# A nanobody against a HigA family antidote protein

The surface covered by this nanobody (VHH) lay on a HigA family addiction module antidote protein from Mycobacteriales. It took in a loop near the N-terminus, the short helix that follows, and a helix later in the chain, and it mixed charged side chains with nonpolar ones.

Target sequence, possibly one domain of the protein: MATSGTREPIHPGFVLRTEFLEPLGITAYALGRAIGVDLRRVYAIVKEERTISVDTGLRLSRALGVDQMYWINLQARYDAQVAAEELTDELNSIECLIAK

Starting nanobody: QVQLVESGGGLVQAGGSLRLSCAASGIEFSGALMAWYRQDPGKQRALVARITSAGYTEYDDSVKGRFTISRDNAKNTVHLQMNSLKPEDTAVYYCNAYVFMTQQEYWGQGTQVTVSS

Predicted starting complex, target first:
């Protein structure tokens, strides 16, 4: 399993826009219609301004032919990376309770 | 197994050029976001340039116009052409791959670039 090297977190909206919608010629409008999600929410995700909820992630996975956990995992990794950077000192102060 | 191997680093005078190369094996290269990061002593790695599987590029502002990222999907390589080098460009440069379909991220071992004044 790979771990992120940290730096530039990859927002799921970046992946959606640059690796799916743009290469396939799918507009945000067409995507919103296909998955039953409000167009403003789709635009906000594509602009990297909004998270992908579990519900939206499942709909995206179905529409784009990827594993049902694809968008959910991508969002979770992004959120964890952002949070870890903000919490670095606090996390470093936590003593591991598991002796090895 | 997955390997990213950087080459092309070295010592160069300010104003000079270097071409970094990264050879990838063991991954679906044509479906990967490829990137170059740099690491200054005591700092976290910072994005320098990235190139999507579709060929779209993004650059850190400090290198725009001087550096060019490119990829050769037939040879599974990504390159960073570094022109008009400055002493501030001195760092260890790392190749990074993010494979979209597996959501796996990989790092190379790094190559030193040193720019003398």
């Amino acid at each position: 399993m790979a771990t992120s090297g940290t730096r530039e977190p990859i927002h799921p909206g970046f992946v959606l826009r640059t690796e799916f919608l743009e290469p396939l010629g799918i507009t945000a409008y067409a995507l919103g219609r296909a998955i039953g999600v409000d167009l403003r929410r789709v635009y906000a995700i594509v602009k990297e301004e909004r998270t992908i909820s579990v519900d939206t992630g499942l709909r995206l996975s179905r529409a784009l032919g990827v594993d049902q956990m694809y968008w959910i995992n991508l969002q979770a990794r992004y959120d964890a990376q952002v949070a870890a950077e903000e919490l670095t000192d606090e996390l470093n102060s936590i003593e591991c309770l598991i002796a090895k | 197994q997955v390997q990213l191997v950087e080459s092309g680093g070295g010592l160069v005078q300010a104003g000079g050029s270097l071409r970094l190369s990264c050879a990838a094996s063991g991954i679906e290269f044509s479906g990967a976001l490829m990137a170059w990061y740099r690491q200054d002593p005591g700092k976290q790695r910072a994005l320098v340039a990235r190139i999507t599987s579709a060929g779209y590029t993004e650059y850190d502002d400090s290198v725009k116009g001087r550096f060019t990222i490119s990829r050769d999907n037939a040879k599974n390589t990504v390159h960073l052409q570094m022109n008009s080098l400055k002493p501030e460009d001195t760092a260890v440069y790392y190749c990074n791959a993010y494979v979209f379909m597996t959501q796996q991220e990989y790092w190379g071992q790094g190559t030193q670039v040193t720019v003398s004044s």

All structures and outcomes here were computed, and none was measured. Numbering runs sequentially along each chain and follows no antibody scheme. Mutations were always in the binder, and each candidate was built on and compared with the reference, the best design up to that point. The first reference was the starting nanobody, which could not be placed reliably on the target.

## The three CDR loops

The first candidate changed Q to L at position 103 in CDR3, where the glutamine had no assignable partners. The predicted effect was neutral, and the reference stayed. The binder's placement remained uncertain, so the exchange of an amide for a nonpolar group revealed little about this position.

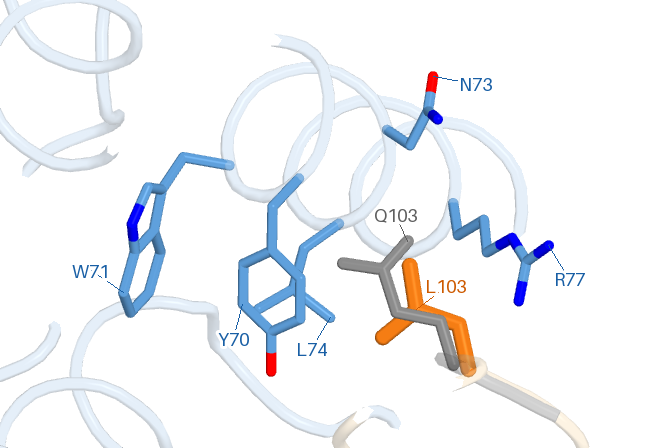
Close-up of Q to L at binder position 103 with target Y70, W71, N73, L74 and R77; the old side chain is gray, the new one orange and the target's residues blue. Here and below, any dashes link polar atoms that lie close in one sampled model; the description keeps to bonds found in a majority of the models.

Two mutations came together next, L to F at position 33 in CDR1 and T to F at position 52 in CDR2, both at sites with unknown contacts. The pair was inferior by the score and was dropped. The added aromatic rings produced no reliable docking, and neither could be blamed separately.

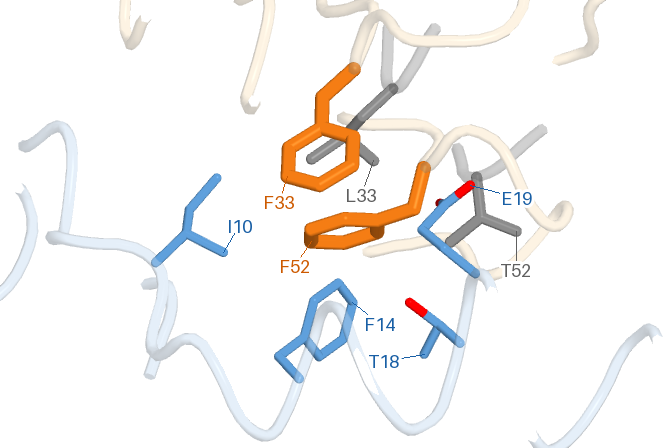
L to F at binder position 33 and T to F at position 52, with target I10, F14, T18 and E19.

In CDR3, M to W at position 101 replaced a flexible side chain, also without known partners, with a large rigid one. A predicted loss followed. The complex was still too uncertain to suggest a cause.

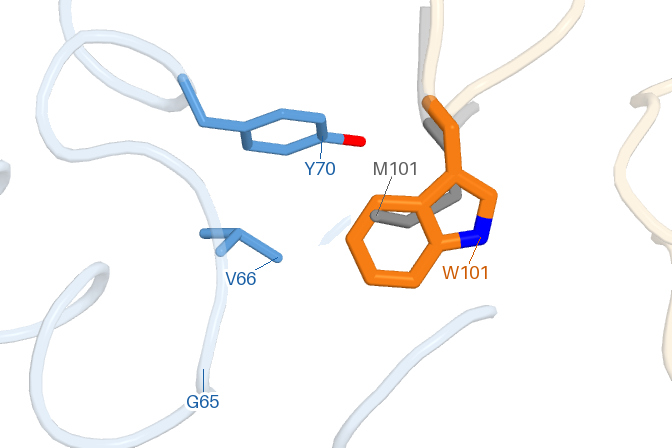
M to W at binder position 101, with target G65, V66 and Y70.

Next door, F to E at position 100 exchanged a ring whose contacts were undefined for a carboxylate. The predicted effect was negative, and the starting design remained the reference. Burying a charge is generally costly, but no dependable model showed whether that had happened here.

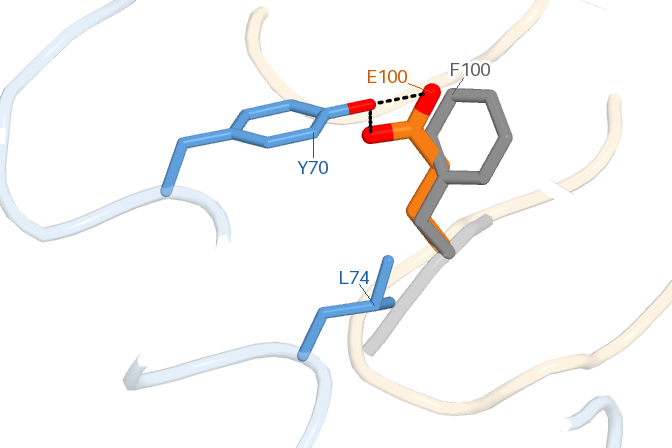
F to E at binder position 100, with the old binder laid onto the new pose and target Y70 and L74 drawn.

Y to T at position 56 shortened a CDR2 side chain that likewise had no established partner. This candidate was superior by the score and became the reference. The binder could now be placed on the target, yet T56 made no lasting contact with it. The tyrosine may have obstructed docking, although the contacts did not explain the gain.

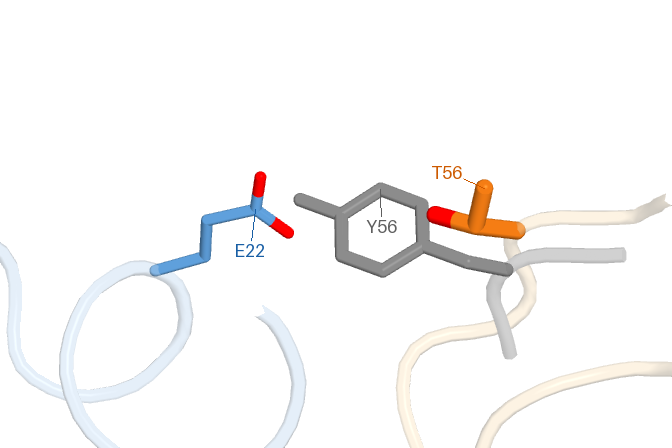
Y to T at binder position 56, with target E22.

## The helical faces of the target

Binder Y98 in CDR3 rested against target I10, and Y to F at position 98 removed only its hydroxyl group. The result was a predicted gain, and the mutation was carried forward. The binder repositioned, with F98 touching target I10, L74 and R77, while binder E105 formed a salt bridge to target R77. A purely nonpolar ring probably suited the space beside the isoleucine and leucine, where a hydroxyl would have to shed water.

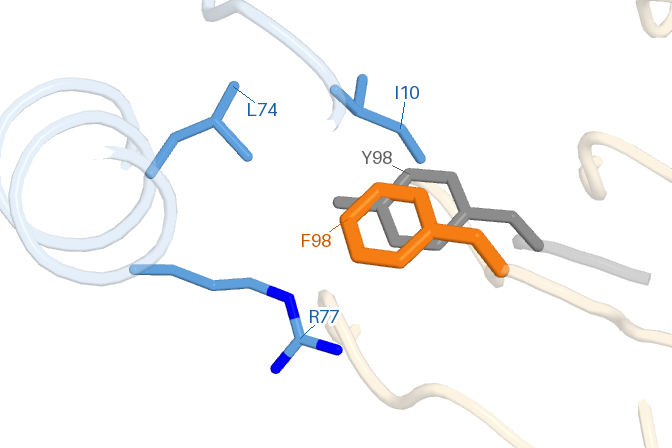
Y to F at binder position 98, with target I10, L74 and R77.

The next candidate combined S to T at position 53 with Q to L at position 103. Binder S53 in CDR2 had hydrogen-bonded to target E19 through both backbone and side chain. Binder Q103 had lain against target Y70 and L74 and hydrogen-bonded to their backbone. Together the mutations were inferior by the score, and the reference stood. T53 kept the bonds to E19 and added close contact, whereas L103 touched target Y70, N73 and L74 without hydrogen bonding. The missing bonds were a plausible cause, though this pair could not establish it.

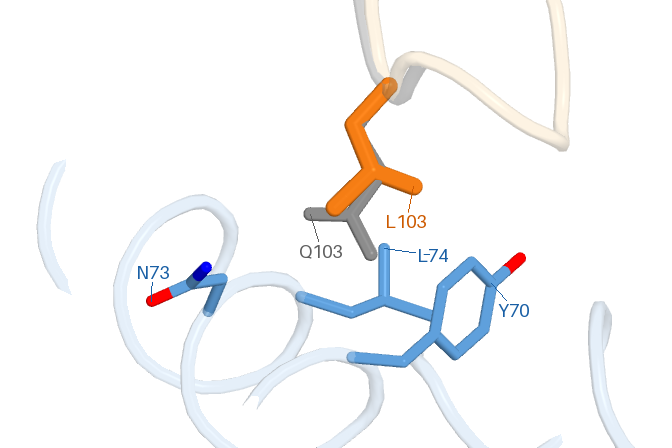
Q to L at binder position 103, with target Y70, N73 and L74.

E to Q at position 105 neutralized the CDR3 residue that formed the salt bridge with target R77. The predicted effect was negative. Q105 held no persistent contact with the target, despite being nearly the same shape as glutamate, which suggested that the charge was what mattered.

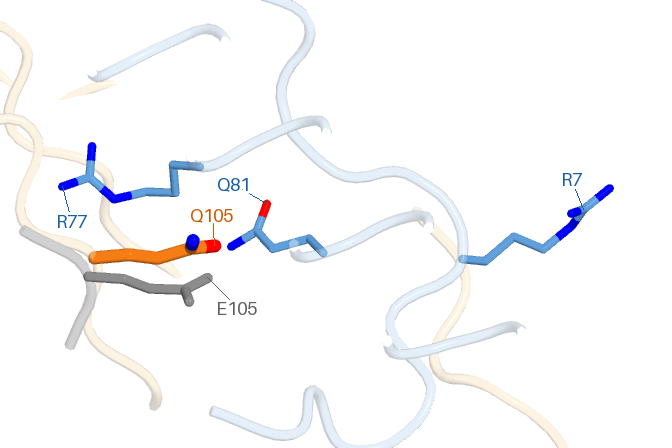
E to Q at binder position 105, with target R7, R77 and Q81.

L to F at position 33 was then paired with Q to H at position 103. The leucine had touched target I10 and F14, and the glutamine had been bonded to the backbone of target Y70 and L74. This brought a predicted loss, and neither mutation was kept. F33 extended its reach to target V15 and E19, and binder R50 gained a hydrogen bond to the backbone of target E8. H103 lay against target Y70, N73 and L74 but lacked the glutamine's bonds. Wider contact had not helped, and either mutation could have been responsible.

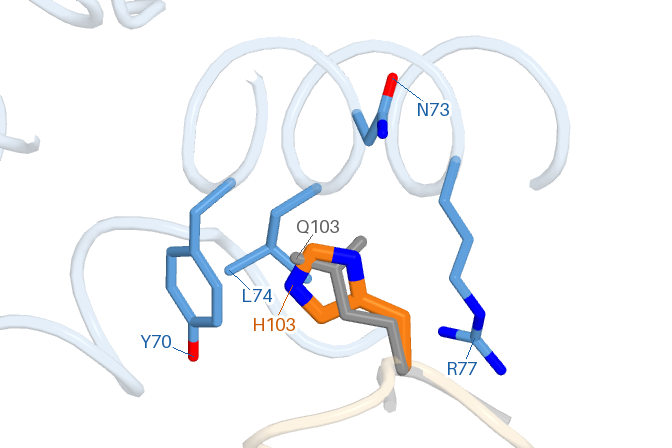
Q to H at binder position 103, with target Y70, N73, L74 and R77.

## CDR2 and the target's N-terminal segment

Another candidate joined S to T at position 53 with E to R at position 58. In the reference, S53 was hydrogen-bonded to target E19, and E58 only grazed target F14. The combination proved superior by the score and became the reference. T53 nestled against E19 and kept its side-chain hydrogen bond, while R58 formed a salt bridge with target E8.

The binder also moved. Its framework Y37 met target R7 and bonded to the backbone of E8, and its F98 traded target L74 for R7. Binder L33 and T52 drew away from target F14 and T18, respectively. Reversing a charge near an acidic residue may have helped, but the credit belonged to the pair.

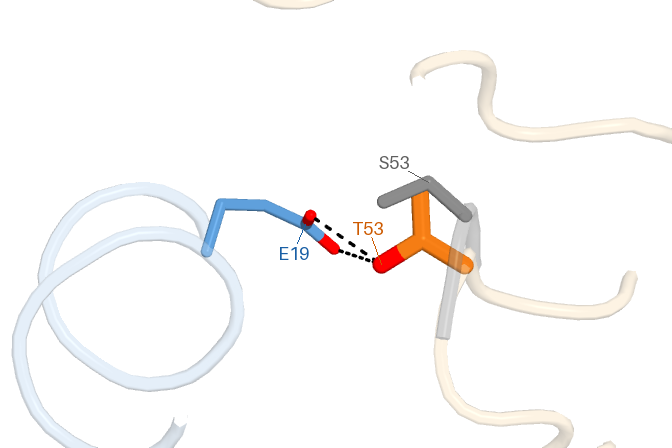
S to T at binder position 53, with target E19.

## CDR3 between the helices

Q to L at position 103 was now made alone. The glutamine touched target Y70 and L74 and hydrogen-bonded to the backbone of Y70, and both its side chain and its backbone bonded to target R77. The candidate was inferior by the score. L103 touched target Y70, N73, L74 and R77 and retained its own backbone bond to R77, but the side-chain bonds were gone. With the binder docked, nonpolar contact apparently could not substitute for the amide.

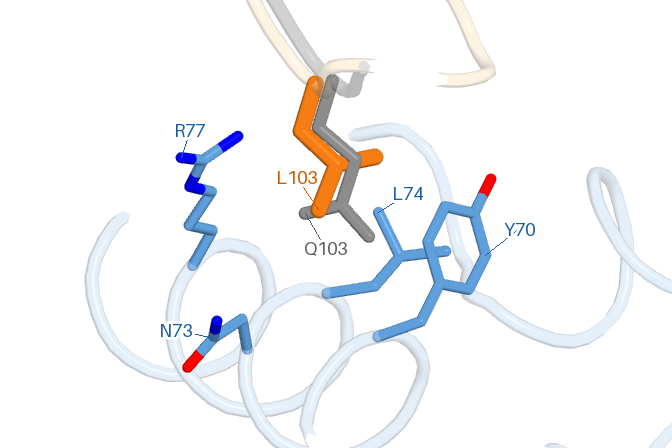
Q to L at binder position 103, with target Y70, N73, L74 and R77.

Q to P at position 103 put a constrained ring in place of that same glutamine, with its bonds to target Y70 and R77. The predicted loss was large. P103 still touched target Y70 and L74 but made no hydrogen bonds. The binder shifted, bringing its A46 to target G5 and its F98 to L74, while its Y37, F98 and E105 lost contacts with target R7 or E8. Proline lacks a backbone NH as well as a side-chain amide, and it probably disturbed the loop's shape too.

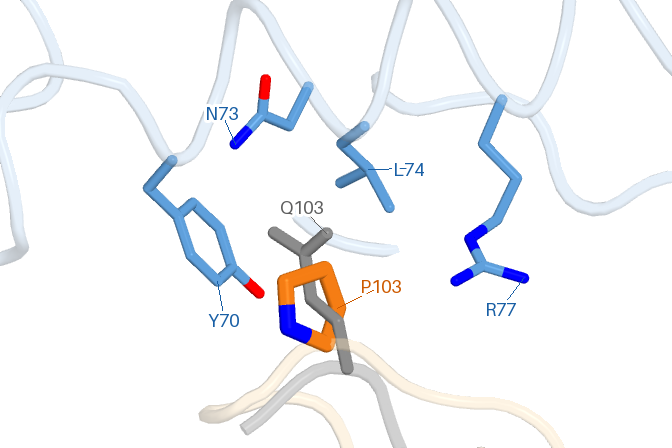
Q to P at binder position 103, with target Y70, N73, L74 and R77.

Binder F100 lay against target V15 and E19, with its backbone hydrogen-bonded to target Y70. For F to V at position 100 the predicted effect was positive, and the valine was carried forward. V100 kept the E19 contact and the Y70 bond but no longer reached V15. As the binder resettled, its L33 met target F14 and E19, and its R45 made a backbone-to-backbone hydrogen bond with target R7. Binder R58 gave up its salt bridge to target E8, F98 left target R7, and Q103 lost its backbone bond to target R77. A compact nonpolar side chain may have let the neighboring loops sit more snugly.

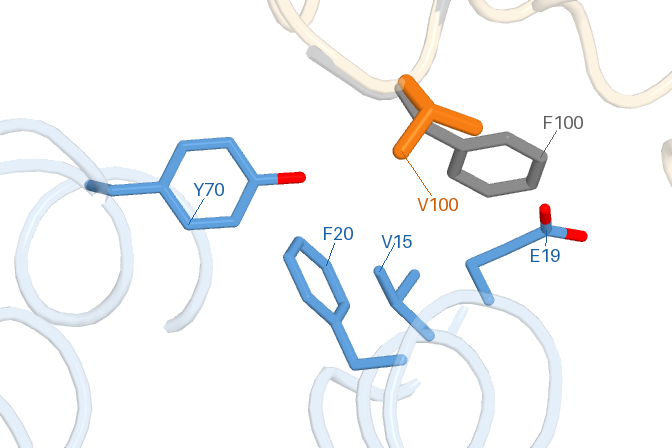
F to V at binder position 100, with target V15, E19, F20 and Y70.

T to I at position 53 came with F to W at position 98. The threonine had been hydrogen-bonded to target E19, and the phenylalanine had sat against target I10, L74 and R77. The candidate was far inferior by the score and was discarded. The binder could no longer be placed with confidence. Removal of the hydroxyl, crowding by the larger ring, or both might have been the cause.

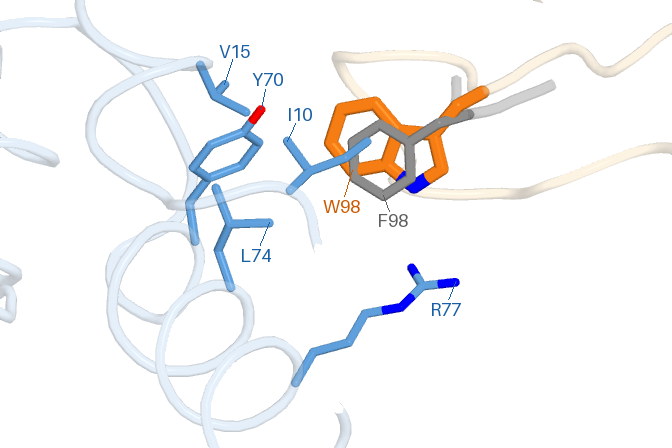
F to W at binder position 98, with target I10, V15, Y70, L74 and R77.

## CDR1 and CDR3

L to I at position 33 altered the branching of a side chain in contact with target I10, F14 and E19. There was no appreciable predicted gain or loss, so the leucine stayed. I33 touched the same residues, and binder R50 gained a hydrogen bond to the backbone of target E8. Either aliphatic shape seemed to fit.

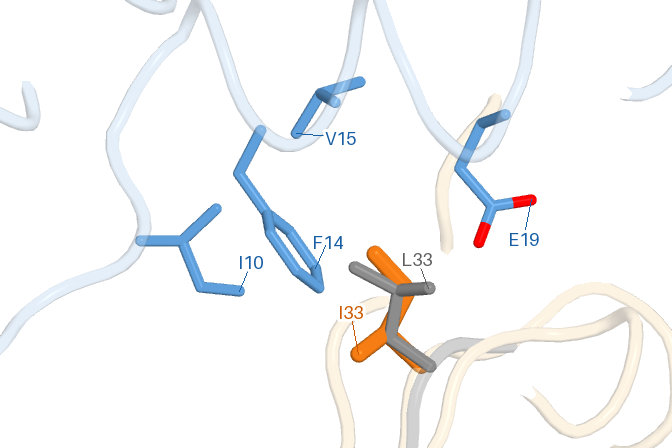
L to I at binder position 33, with target I10, F14, V15 and E19.

E to D at position 28 shortened a CDR1 residue that had no regular partner on the target. This candidate was about level with the reference by the score and was not adopted. D28 also stayed clear of the target, as expected for a position outside the interface.

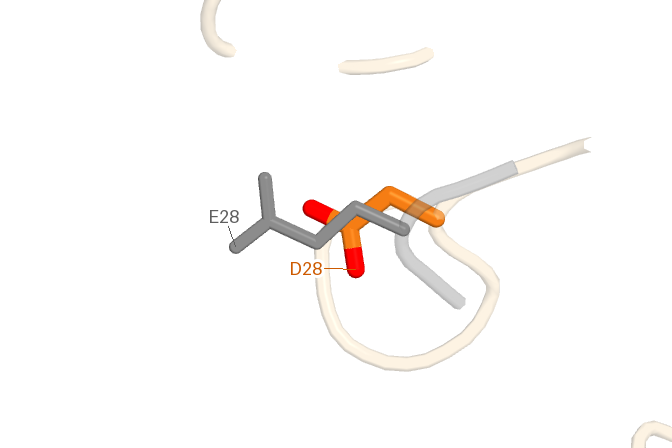
E to D at binder position 28, with no target residue close enough to be drawn.

V to G at position 100 removed the side chain that touched target E19, at a residue whose backbone bonded to target Y70. The predicted effect was strongly negative. The backbone bond survived, and binder E105 gained a hydrogen bond to target Q81, but G100 lost the E19 contact and binder L33 parted from target I10. Although valine had improved on phenylalanine, glycine probably left a gap and made the loop too flexible.

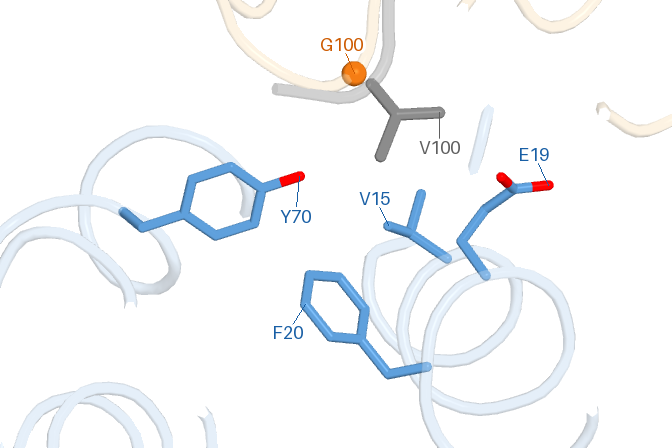
V to G at binder position 100, with target V15, E19, F20 and Y70.

Q to A at position 103 trimmed the side chain that rested on target Y70 and L74 and bonded to the backbone of Y70. The outcome was a predicted loss. A103 still touched Y70, and its backbone bonded to target R77. Binder F98 reached target V15 and binder V100 reached target F20, while binder E105 exchanged its R77 salt bridge for a hydrogen bond to target Q81. These additions apparently did not make up for the amide and the charge pair.

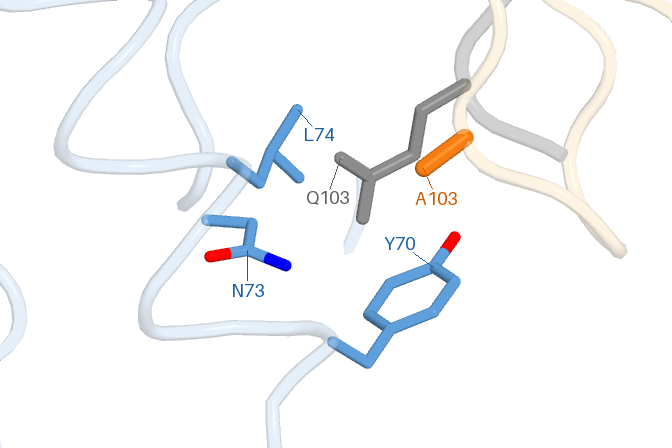
Q to A at binder position 103, with target Y70, N73 and L74.

## The interface as a whole

The best design was the reference established by F to V at position 100. It also carried Y to T at position 56, Y to F at position 98, S to T at position 53 and E to R at position 58. It was far superior to the start by the score, and its interface was predicted with confidence.

Final nanobody: QVQLVESGGGLVQAGGSLRLSCAASGIEFSGALMAWYRQDPGKQRALVARITTAGTTRYDDSVKGRFTISRDNAKNTVHLQMNSLKPEDTAVYYCNAFVVMTQQEYWGQGTQVTVSS

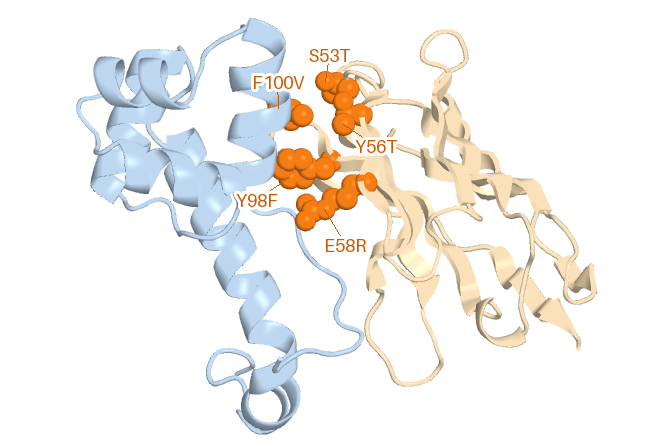
The whole final complex, with the target pale blue, the binder pale orange and the side chains that differ from the start as orange spheres.

The predictions favored moderately sized nonpolar side chains at the center of the interface: phenylalanine at binder position 98 against target I10, L74 and R77, valine at 100 beside target E19, and leucine or isoleucine at 33 over target I10 and F14. Around these they favored specific polar partners, namely glutamine at 103 for the backbone of target Y70 and glutamate at 105 for target R77. Threonine at 53 supplied a hydroxyl to target E19, and arginine at 58 ended up against target F14 and paired with target E48, although these two were supported only jointly. Threonine was preferred to tyrosine at 56 without making steady contact.

In the final model, binder R50 and T52 also covered target F14, and framework Y37, R45 and L47 held the target's R7 and E8 loop. Like charges remained close together, binder R58 near target R17 and binder D60 near target E8.

The predictions argued against glycine or glutamate at 100, neutralizing 105, and replacing the glutamine at 103, especially with proline. Candidates with larger aromatic rings at 33, 52, 98 or 101 also fared worse, although only the one at 101 was tested alone. Overall, they favored a close fit that preserved the key hydrogen bonds and the R77 salt bridge over added bulk.